Interviewer: The target is a DUF4926 domain-containing protein from Ferruginibacter, possibly just one domain of it: MKYSTGQIVTLLNTEYKPAGRAVICRYEKNSHKYEVDFIYPDREKADKITVPEERLILVSDYVHS

The starting binder is a nanobody: QVQLVESGGGLVQAGGSLRLSCAASGRTSSTFATGWFRQAPGKERESVAAINYITDSTHYADSVKGRFTISRDNSKNTVYLQMNSLKPEDTAVYYCAASRRVNSYSEESFPYWGQGTQVTVSS

Backbone model:
């Protein structure tokens, strides 16, 4: 809902601190979670994970904040 | 660089309990999981338990499910392994390790390792 497929976001860890960049894959409406590809700075292959919306922030918001 | 220091090992009678601690220091912001591994004499090192602080998930080897519990104290960068109902076959050197992977528990995903702590369970 809040994020679109292909959008680059910042993933927050369980302490709500930045963990890295992710790309939105899809939204799970019933669970209110996003499936994302987590992007490593030193690996080409991403890892796919599912996280609550609250664990994501806009890249622009991260930079401004 | 992440440094890991295990503590809490020792000698215990079968049926007893121990709590291992793994304290992390250094650049901990890029580590996303802590795992416990063990190696008995003459055997290959095996995964025991892991906790992931991105997915909020835990993993246990079948041989320890229901007896061991992994947990994390975020405020202290410390992960614990509570070992109950210990058996002689749990005797091993226990290692904590830290991973930079958000969804893997395999040994090769853990680049940082502690020095190990001996656990000996007598019958």
């Amino acid at each position: 809902m809040k994020y679109s497929t292909g959008q680059i976001v910042t993933l927050l860890n369980t302490e709500y601190k930045p963990a890295g960049r992710a790309v939105i894959c899809r939204y799970e409406k019933n669970s209110h979670k996003y499936e994302v590809d987590f992007i490593y700075p030193d690996r080409e292959k991403a890892d796919k994970i599912t996280v609550p919306e609250e664990r994501l922030i806009l890249v622009s918001d991260y930079v401004h904040s | 660089q992440v440094q890991l220091v295990e503590s809490g090992g020792g000698l215990v009678q079968a049926g007893g309990s121990l709590r291992l601690s793994c304290a992390a220091s250094g650049r901990t912001s890029s580590t996303f999981a802590t795992g416990w591994f063990r190696q008995a004499p003459g055997k290959e090192r095996e995964s025991v338990a892991a906790i992931n602080y991105i997915t909020d998930s835990t993993h246990y080897a079948d041989s320890v499910k229901g007896r061991f519990t992994i947990s994390r104290d975020n405020s202290k960068n410390t992960v614990y392994l509570q070992m109950n109902s210990l058996k002689p076959e749990d005797t091993a050197v226990y290692y904590c390790a830290a991973s930079r992977r958000v969804n893997s528990y395999s040994e090769e995903s853990f680049p940082y390792w502690g020095q190990g702590t001996q656990v000996t369970v007598s019958s």

With each chain numbered sequentially, how does the design sit?

Designer: Every structure and outcome here is computed, not measured. In CDR1, the binder's Phe32 rests on the target's Ala19 and Phe38. CDR2 lies along the target's Leu11, Asn13, Thr14 and Ile49. CDR3 places Val102 against the target's Phe38, Asp47 and Ile49, with charged contacts nearby.

Interviewer: The first trial is p.Ile54Phe. The binder's Ile54, in CDR2, packs against the target's Leu11 and Asn13 and has a backbone hydrogen bond with its Arg55. If I drop this mutation from the panel, do I miss a better binder?

Designer: No, predicted binding declines. The variant has no reliable pose, so its contacts are unknown. An aromatic ring may be too bulky here.

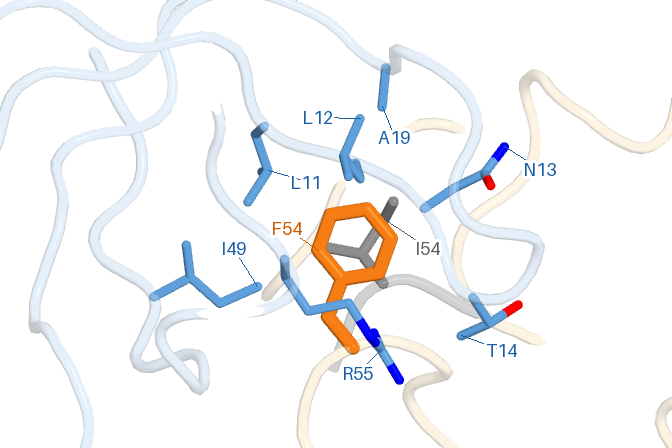
The p.Ile54Phe site near the target's Leu11, Asn13 and Arg55, with the old side chain gray, the new one orange and target residues blue. In every panel, a dashed line is a polar contact in that particular model; some don't hold up in repeat predictions, and the text doesn't count them.

Interviewer: Is p.Ile54Thr, at that same contact, worth synthesizing for tighter binding?

Designer: No, it is predicted to bind worse, again without a trustworthy pose. Threonine keeps the branching but is smaller and polar, so I infer that both size and hydrophobicity matter.

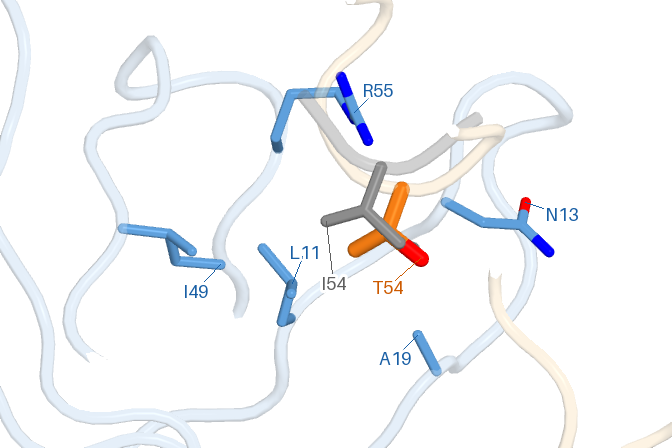
The p.Ile54Thr site with the target's Leu11, Asn13 and Arg55.

Interviewer: In CDR3, Arg101 forms a salt bridge with the target's Asp47 but sits near its positive Arg43. Pick the word for p.Arg101Leu: stronger or weaker?

Designer: Weaker, by prediction, and its placement is uncertain. Leucine removes the repulsion but cannot form a salt bridge, and probably suits such charged surroundings poorly.

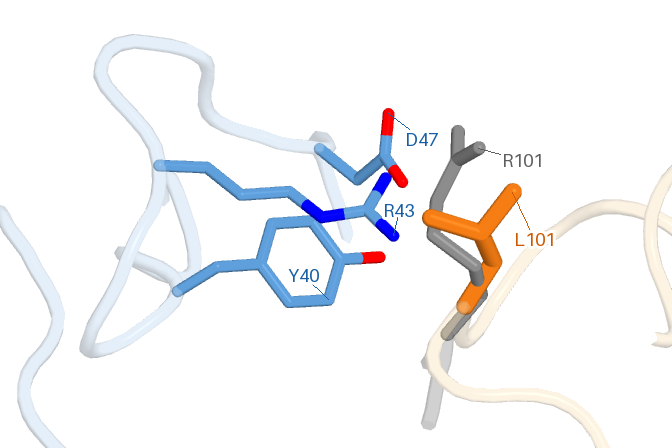
The p.Arg101Leu site with the target's Tyr40, Arg43 and Asp47.

Interviewer: Tyr53 in CDR2 hydrogen-bonds to the target's Thr14 through backbone atoms. Can p.Tyr53Arg be regarded as beneficial?

Designer: No, it is predicted to be inconsequential, so the starting design remains the running best. Arg53 keeps those bonds and adds a salt bridge with the target's Glu15, while the binder's Arg101 is no longer near Arg43. The new bridge may gain little over contact with water.

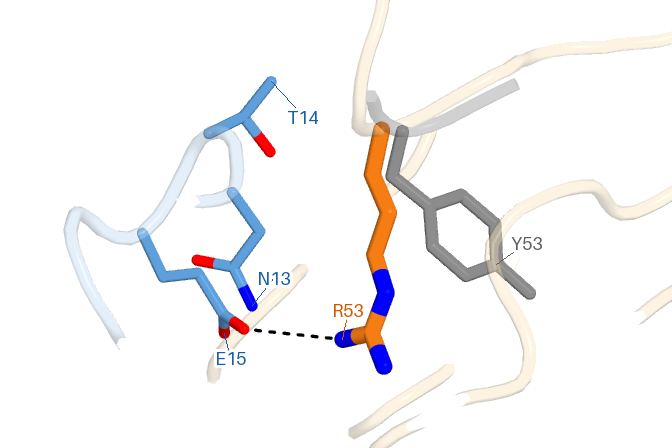
The p.Tyr53Arg site with the target's Asn13, Thr14 and Glu15.

Interviewer: Thr55, also in CDR2, leans on the target's Ile49. What's the verdict on p.Thr55His?

Designer: Neutral: modelled binding is about the same, so it isn't kept. His55 still meets Ile49, perhaps just trading one partly polar contact for another. Elsewhere, the binder's Arg100 loses its salt bridge with the target's Asp42, and Arg101 neighbours the target's Lys45 instead of Arg43.

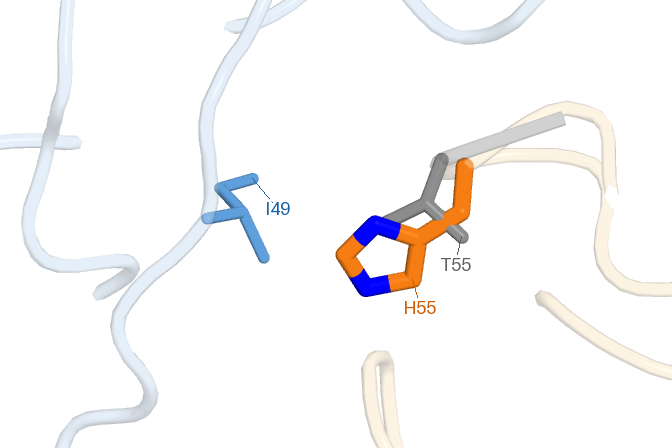
The p.Thr55His site with the target's Ile49.

Interviewer: Now p.Arg100Asp with p.Asn103His, both in CDR3. Arg100 pairs with the target's Asp42, while Asn103 touches its Asp47 and Ile49 and hydrogen-bonds to its Lys48 backbone. Would dropping this variant mean missing a better binder?

Designer: No, computed binding falls, and no dependable pose emerges. Asp100 could repel Asp42, or histidine could disturb the backbone bond, but this trial cannot separate the mutations.

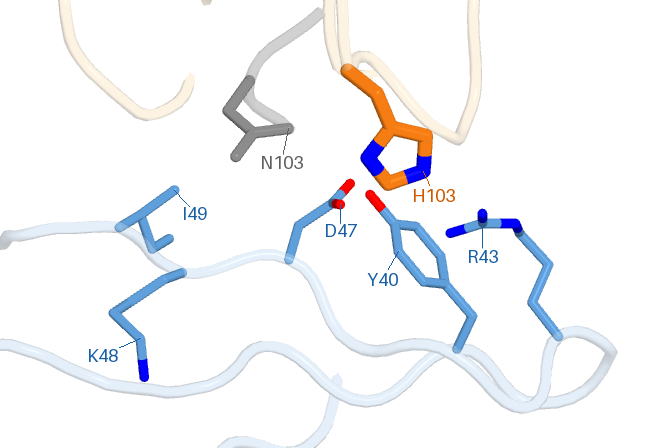
The p.Asn103His site, overlaid on the earlier design's pose, with the target's Asp47, Lys48 and Ile49.

Interviewer: Back to Thr55 and its contact with the target's Ile49. Is p.Thr55Leu worth synthesizing?

Designer: Yes, likely: it is predicted to bind better and becomes the running best. Leu55 touches the same residue. A fully nonpolar side chain probably complements isoleucine better than threonine or histidine does.

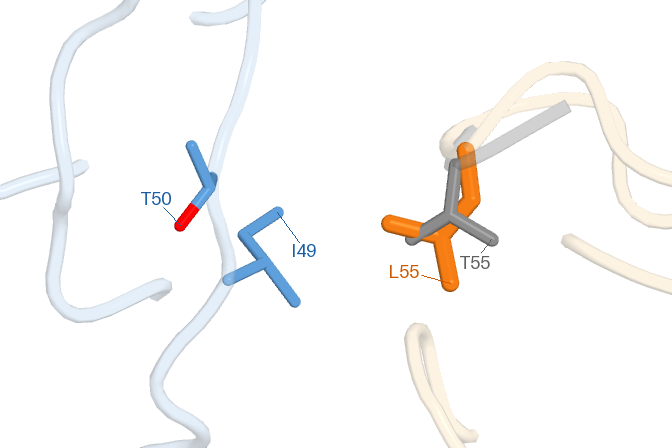
The p.Thr55Leu site with the target's Ile49 and Thr50.

Interviewer: In the running best, CDR3's Val102 contacts the target's Phe38 and Ile49, with a backbone hydrogen bond to its Tyr40. Is p.Val102Ala stronger or weaker?

Designer: Much weaker in the prediction, with no convincing pose. Alanine could still make a backbone bond, so the likely cost is losing the methyl groups that fill this hydrophobic spot.

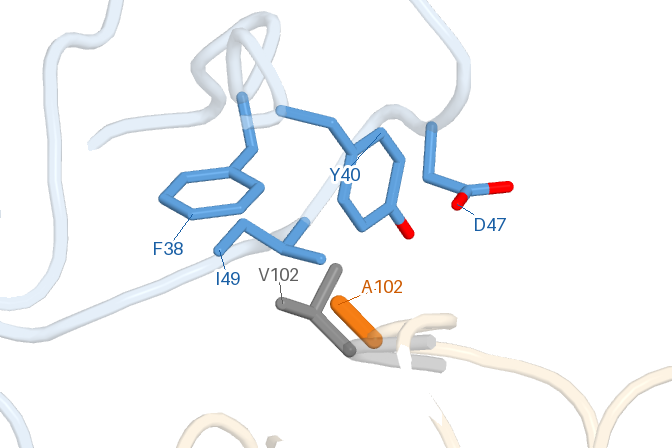
The p.Val102Ala site with the target's Phe38, Tyr40 and Ile49.

Interviewer: Tyr53 still has its backbone bonds with the target's Thr14. Does p.Tyr53Asn help engagement?

Designer: Yes, it is predicted to be beneficial, and it joins Leu55 in the running best. Asn53 makes the same bonds, so the contacts don't explain the gain. Asparagine might suit the loop's shape better than tyrosine or arginine.

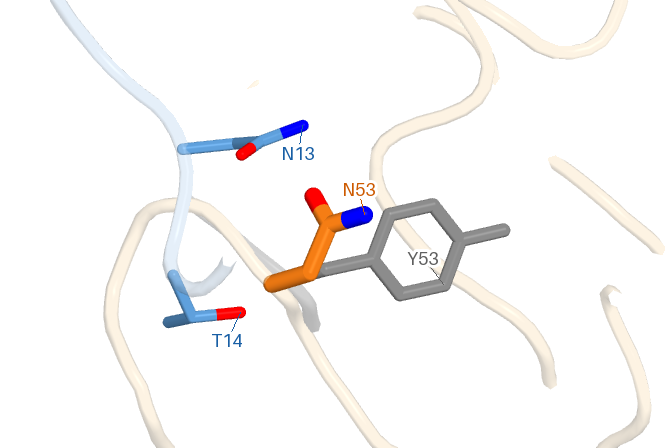
The p.Tyr53Asn site with the target's Asn13 and Thr14.

Interviewer: Next is p.Ser30Arg with p.Arg101Asp. Ser30, in CDR1, has no stable target contact. Arg101 now packs against and hydrogen-bonds to the target's Tyr40, and pairs with its Asp47. What's the verdict?

Designer: Favourable: predicted binding improves, and both carry forward. Arg30 lies against the target's Pro41 and forms a salt bridge with its Asp42. Asp101 pairs with the target's Arg43 and Lys45, as the leucine tried earlier could not. The binder's Phe32 also reaches Tyr40, its framework Arg72 pairs with Glu15, and its Arg100 gains a backbone hydrogen bond with Arg43. Better charge matching is plausible, though neither mutation can be credited alone.

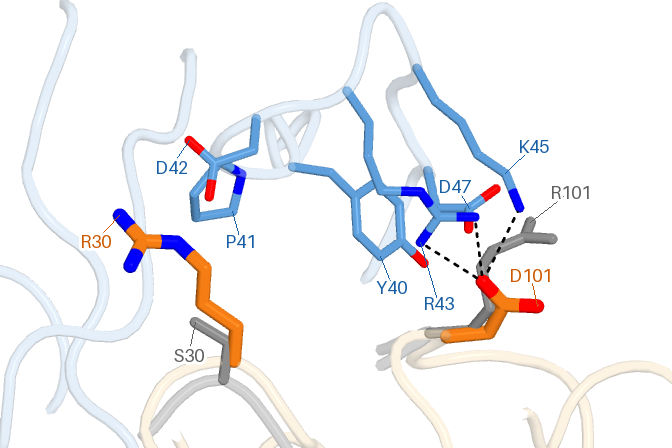
The p.Ser30Arg and p.Arg101Asp sites with the target's Pro41, Asp42, Arg43 and Lys45.

Interviewer: Then p.Arg30His changes that new partner of the target's Pro41 and Asp42. Would I miss a better binder by leaving it out?

Designer: No, it is expected to bind about the same, and Arg30 stays. His30 still touches Pro41 and hydrogen-bonds to Asp42, which suggests a polar contact can stand in for the salt bridge.

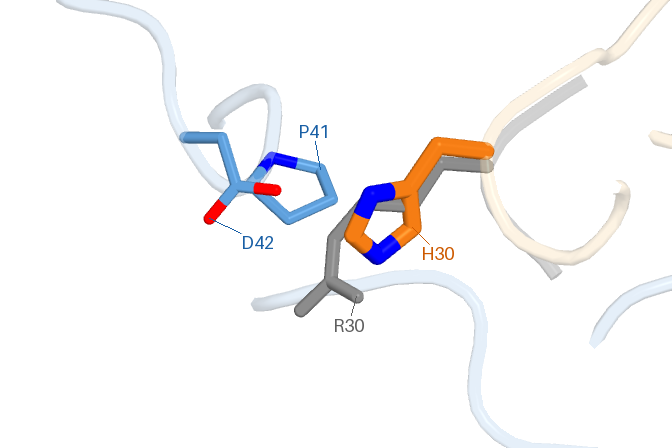
The p.Arg30His site with the target's Pro41 and Asp42.

Interviewer: Consider p.Ile54Thr with p.Asp101Glu. Ile54 still meets the target's Leu11, Asn13 and Arg55, and Asp101 its Arg43 and Lys45. Is this worth synthesizing?

Designer: No, the prediction is weaker binding. Thr54 keeps Leu11 and the Arg55 bond but loses Asn13, and Glu101 pairs only with Lys45. The binder's Arg100 trades packing on Arg43 for a salt bridge with Asp42, and its Val102 loses touch with Asp47. Threonine alone was unfavourable earlier, so glutamate's share is unclear.

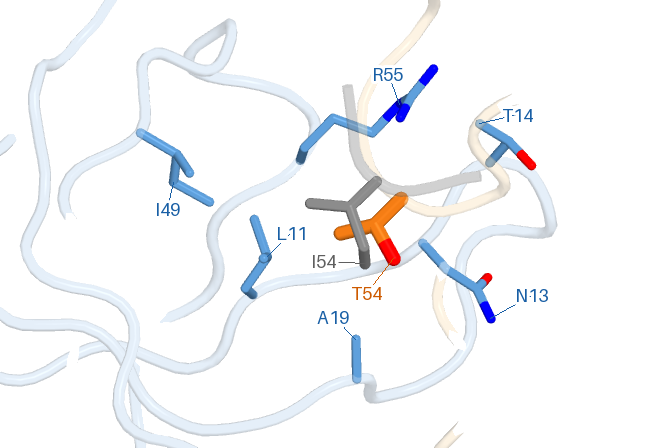
The p.Ile54Thr site with the target's Leu11, Asn13 and Arg55.

Interviewer: Ser29 in CDR1 only grazes the target's Pro18 and Ala19. Which word fits p.Ser29Pro, stronger or weaker?

Designer: Weaker, by a large predicted margin. Pro29 has no lasting target contact, and the binder's Arg30 gives up its Asp42 salt bridge while hydrogen-bonding to the target's Ala19 backbone. Proline restricts the backbone, so it probably reshapes CDR1.

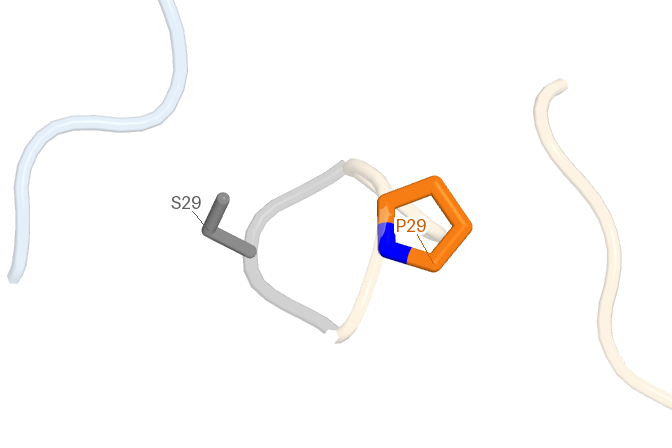
The p.Ser29Pro site, with the old binder overlaid on the new pose and no target residue close enough to draw.

Interviewer: Now p.Arg30Leu with p.Phe32Thr, both in CDR1. Arg30 contacts the target's Pro41 and Asp42, and Phe32 covers its Ala19, Phe38 and Tyr40. Is the pair beneficial?

Designer: No, it is predicted to be highly detrimental, with no pose to trust. Leucine cannot hydrogen-bond to Asp42 through its side chain, and threonine offers far less surface than an aromatic ring. Either or both could be responsible.

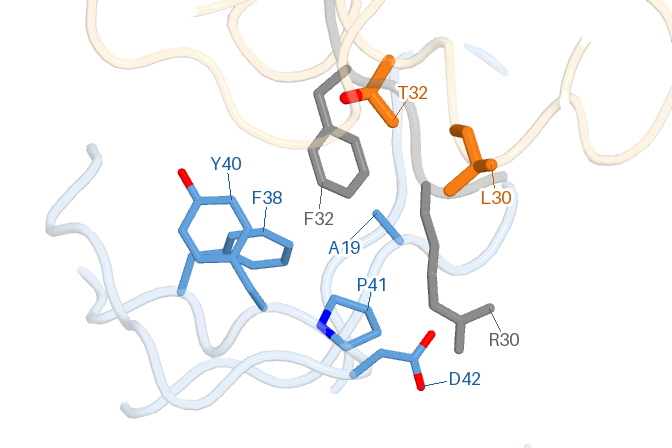
The p.Arg30Leu and p.Phe32Thr sites, overlaid on the earlier design's pose, with the target's Ala19, Phe38, Tyr40, Pro41 and Asp42.

Interviewer: Ala33 in CDR1 makes no consistent contact with the target. What's the verdict on p.Ala33Val?

Designer: Favourable: modelled binding improves, making this the running best. Val33 has no steady contact either, so the interface offers no explanation. It may support the neighbouring loops from within the nanobody.

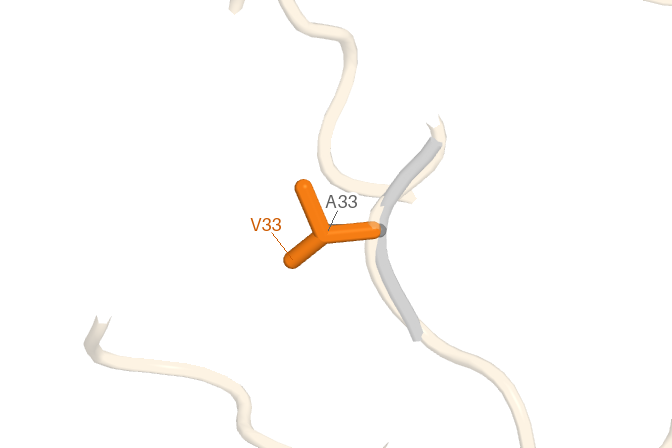
The p.Ala33Val site, with no target residue close enough to draw.

Interviewer: Next door, Phe32 still lies on the target's Ala19, Phe38 and Tyr40. If I drop p.Phe32Pro, do I miss a better binder?

Designer: No, predicted binding falls sharply. Pro32 holds no steady contact. The binder's Ile54 leaves Asn13 and picks up Ala19 and Phe38, while its Asn53 packs against Thr14. This rearrangement apparently cannot replace the ring, though proline may also distort the loop.

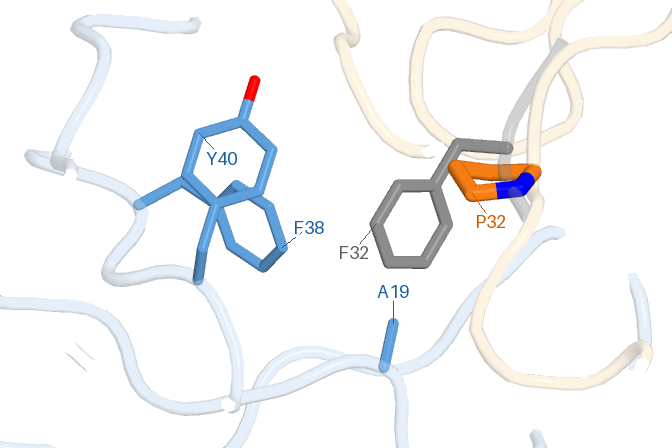
The p.Phe32Pro site with the target's Ala19, Phe38 and Tyr40.

Interviewer: Which design is best overall?

Designer: The one carrying p.Ser30Arg, p.Ala33Val, p.Tyr53Asn, p.Thr55Leu and p.Arg101Asp: QVQLVESGGGLVQAGGSLRLSCAASGRTSRTFVTGWFRQAPGKERESVAAINNILDSTHYADSVKGRFTISRDNSKNTVYLQMNSLKPEDTAVYYCAASRDVNSYSEESFPYWGQGTQVTVSS

It is predicted to bind far better than the starting design, with a confidently modelled interface.

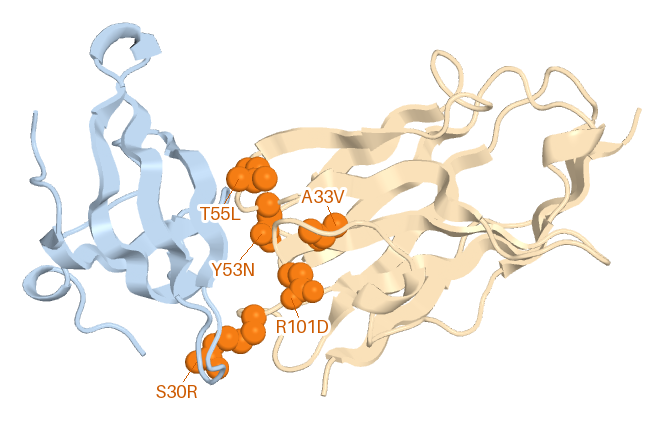
The final complex, with the target pale blue, the binder pale orange and side chains that differ from the start as orange spheres.

Interviewer: So what does this target want from a binder?

Designer: The predictions favor a hydrophobic centre: aromatic Phe32 over the target's Ala19, Phe38 and Tyr40, Val102 against its Phe38 and Tyr40, Ile54 on its Leu11 and Asn13, and Leu55 on its Ile49. They favor asparagine at binder position 53, where backbone bonds engage the target's Thr14, and valine at 33, away from direct contact.

At the target's charged loop, they favor arginine or histidine at binder position 30 facing Asp42, together with aspartate at 101 facing Arg43 and Lys45.

They argue against proline at binder positions 29 and 32, shrinking Val102, phenylalanine or threonine at 54, and leucine at 101. An extra salt bridge does not by itself promise better predicted binding.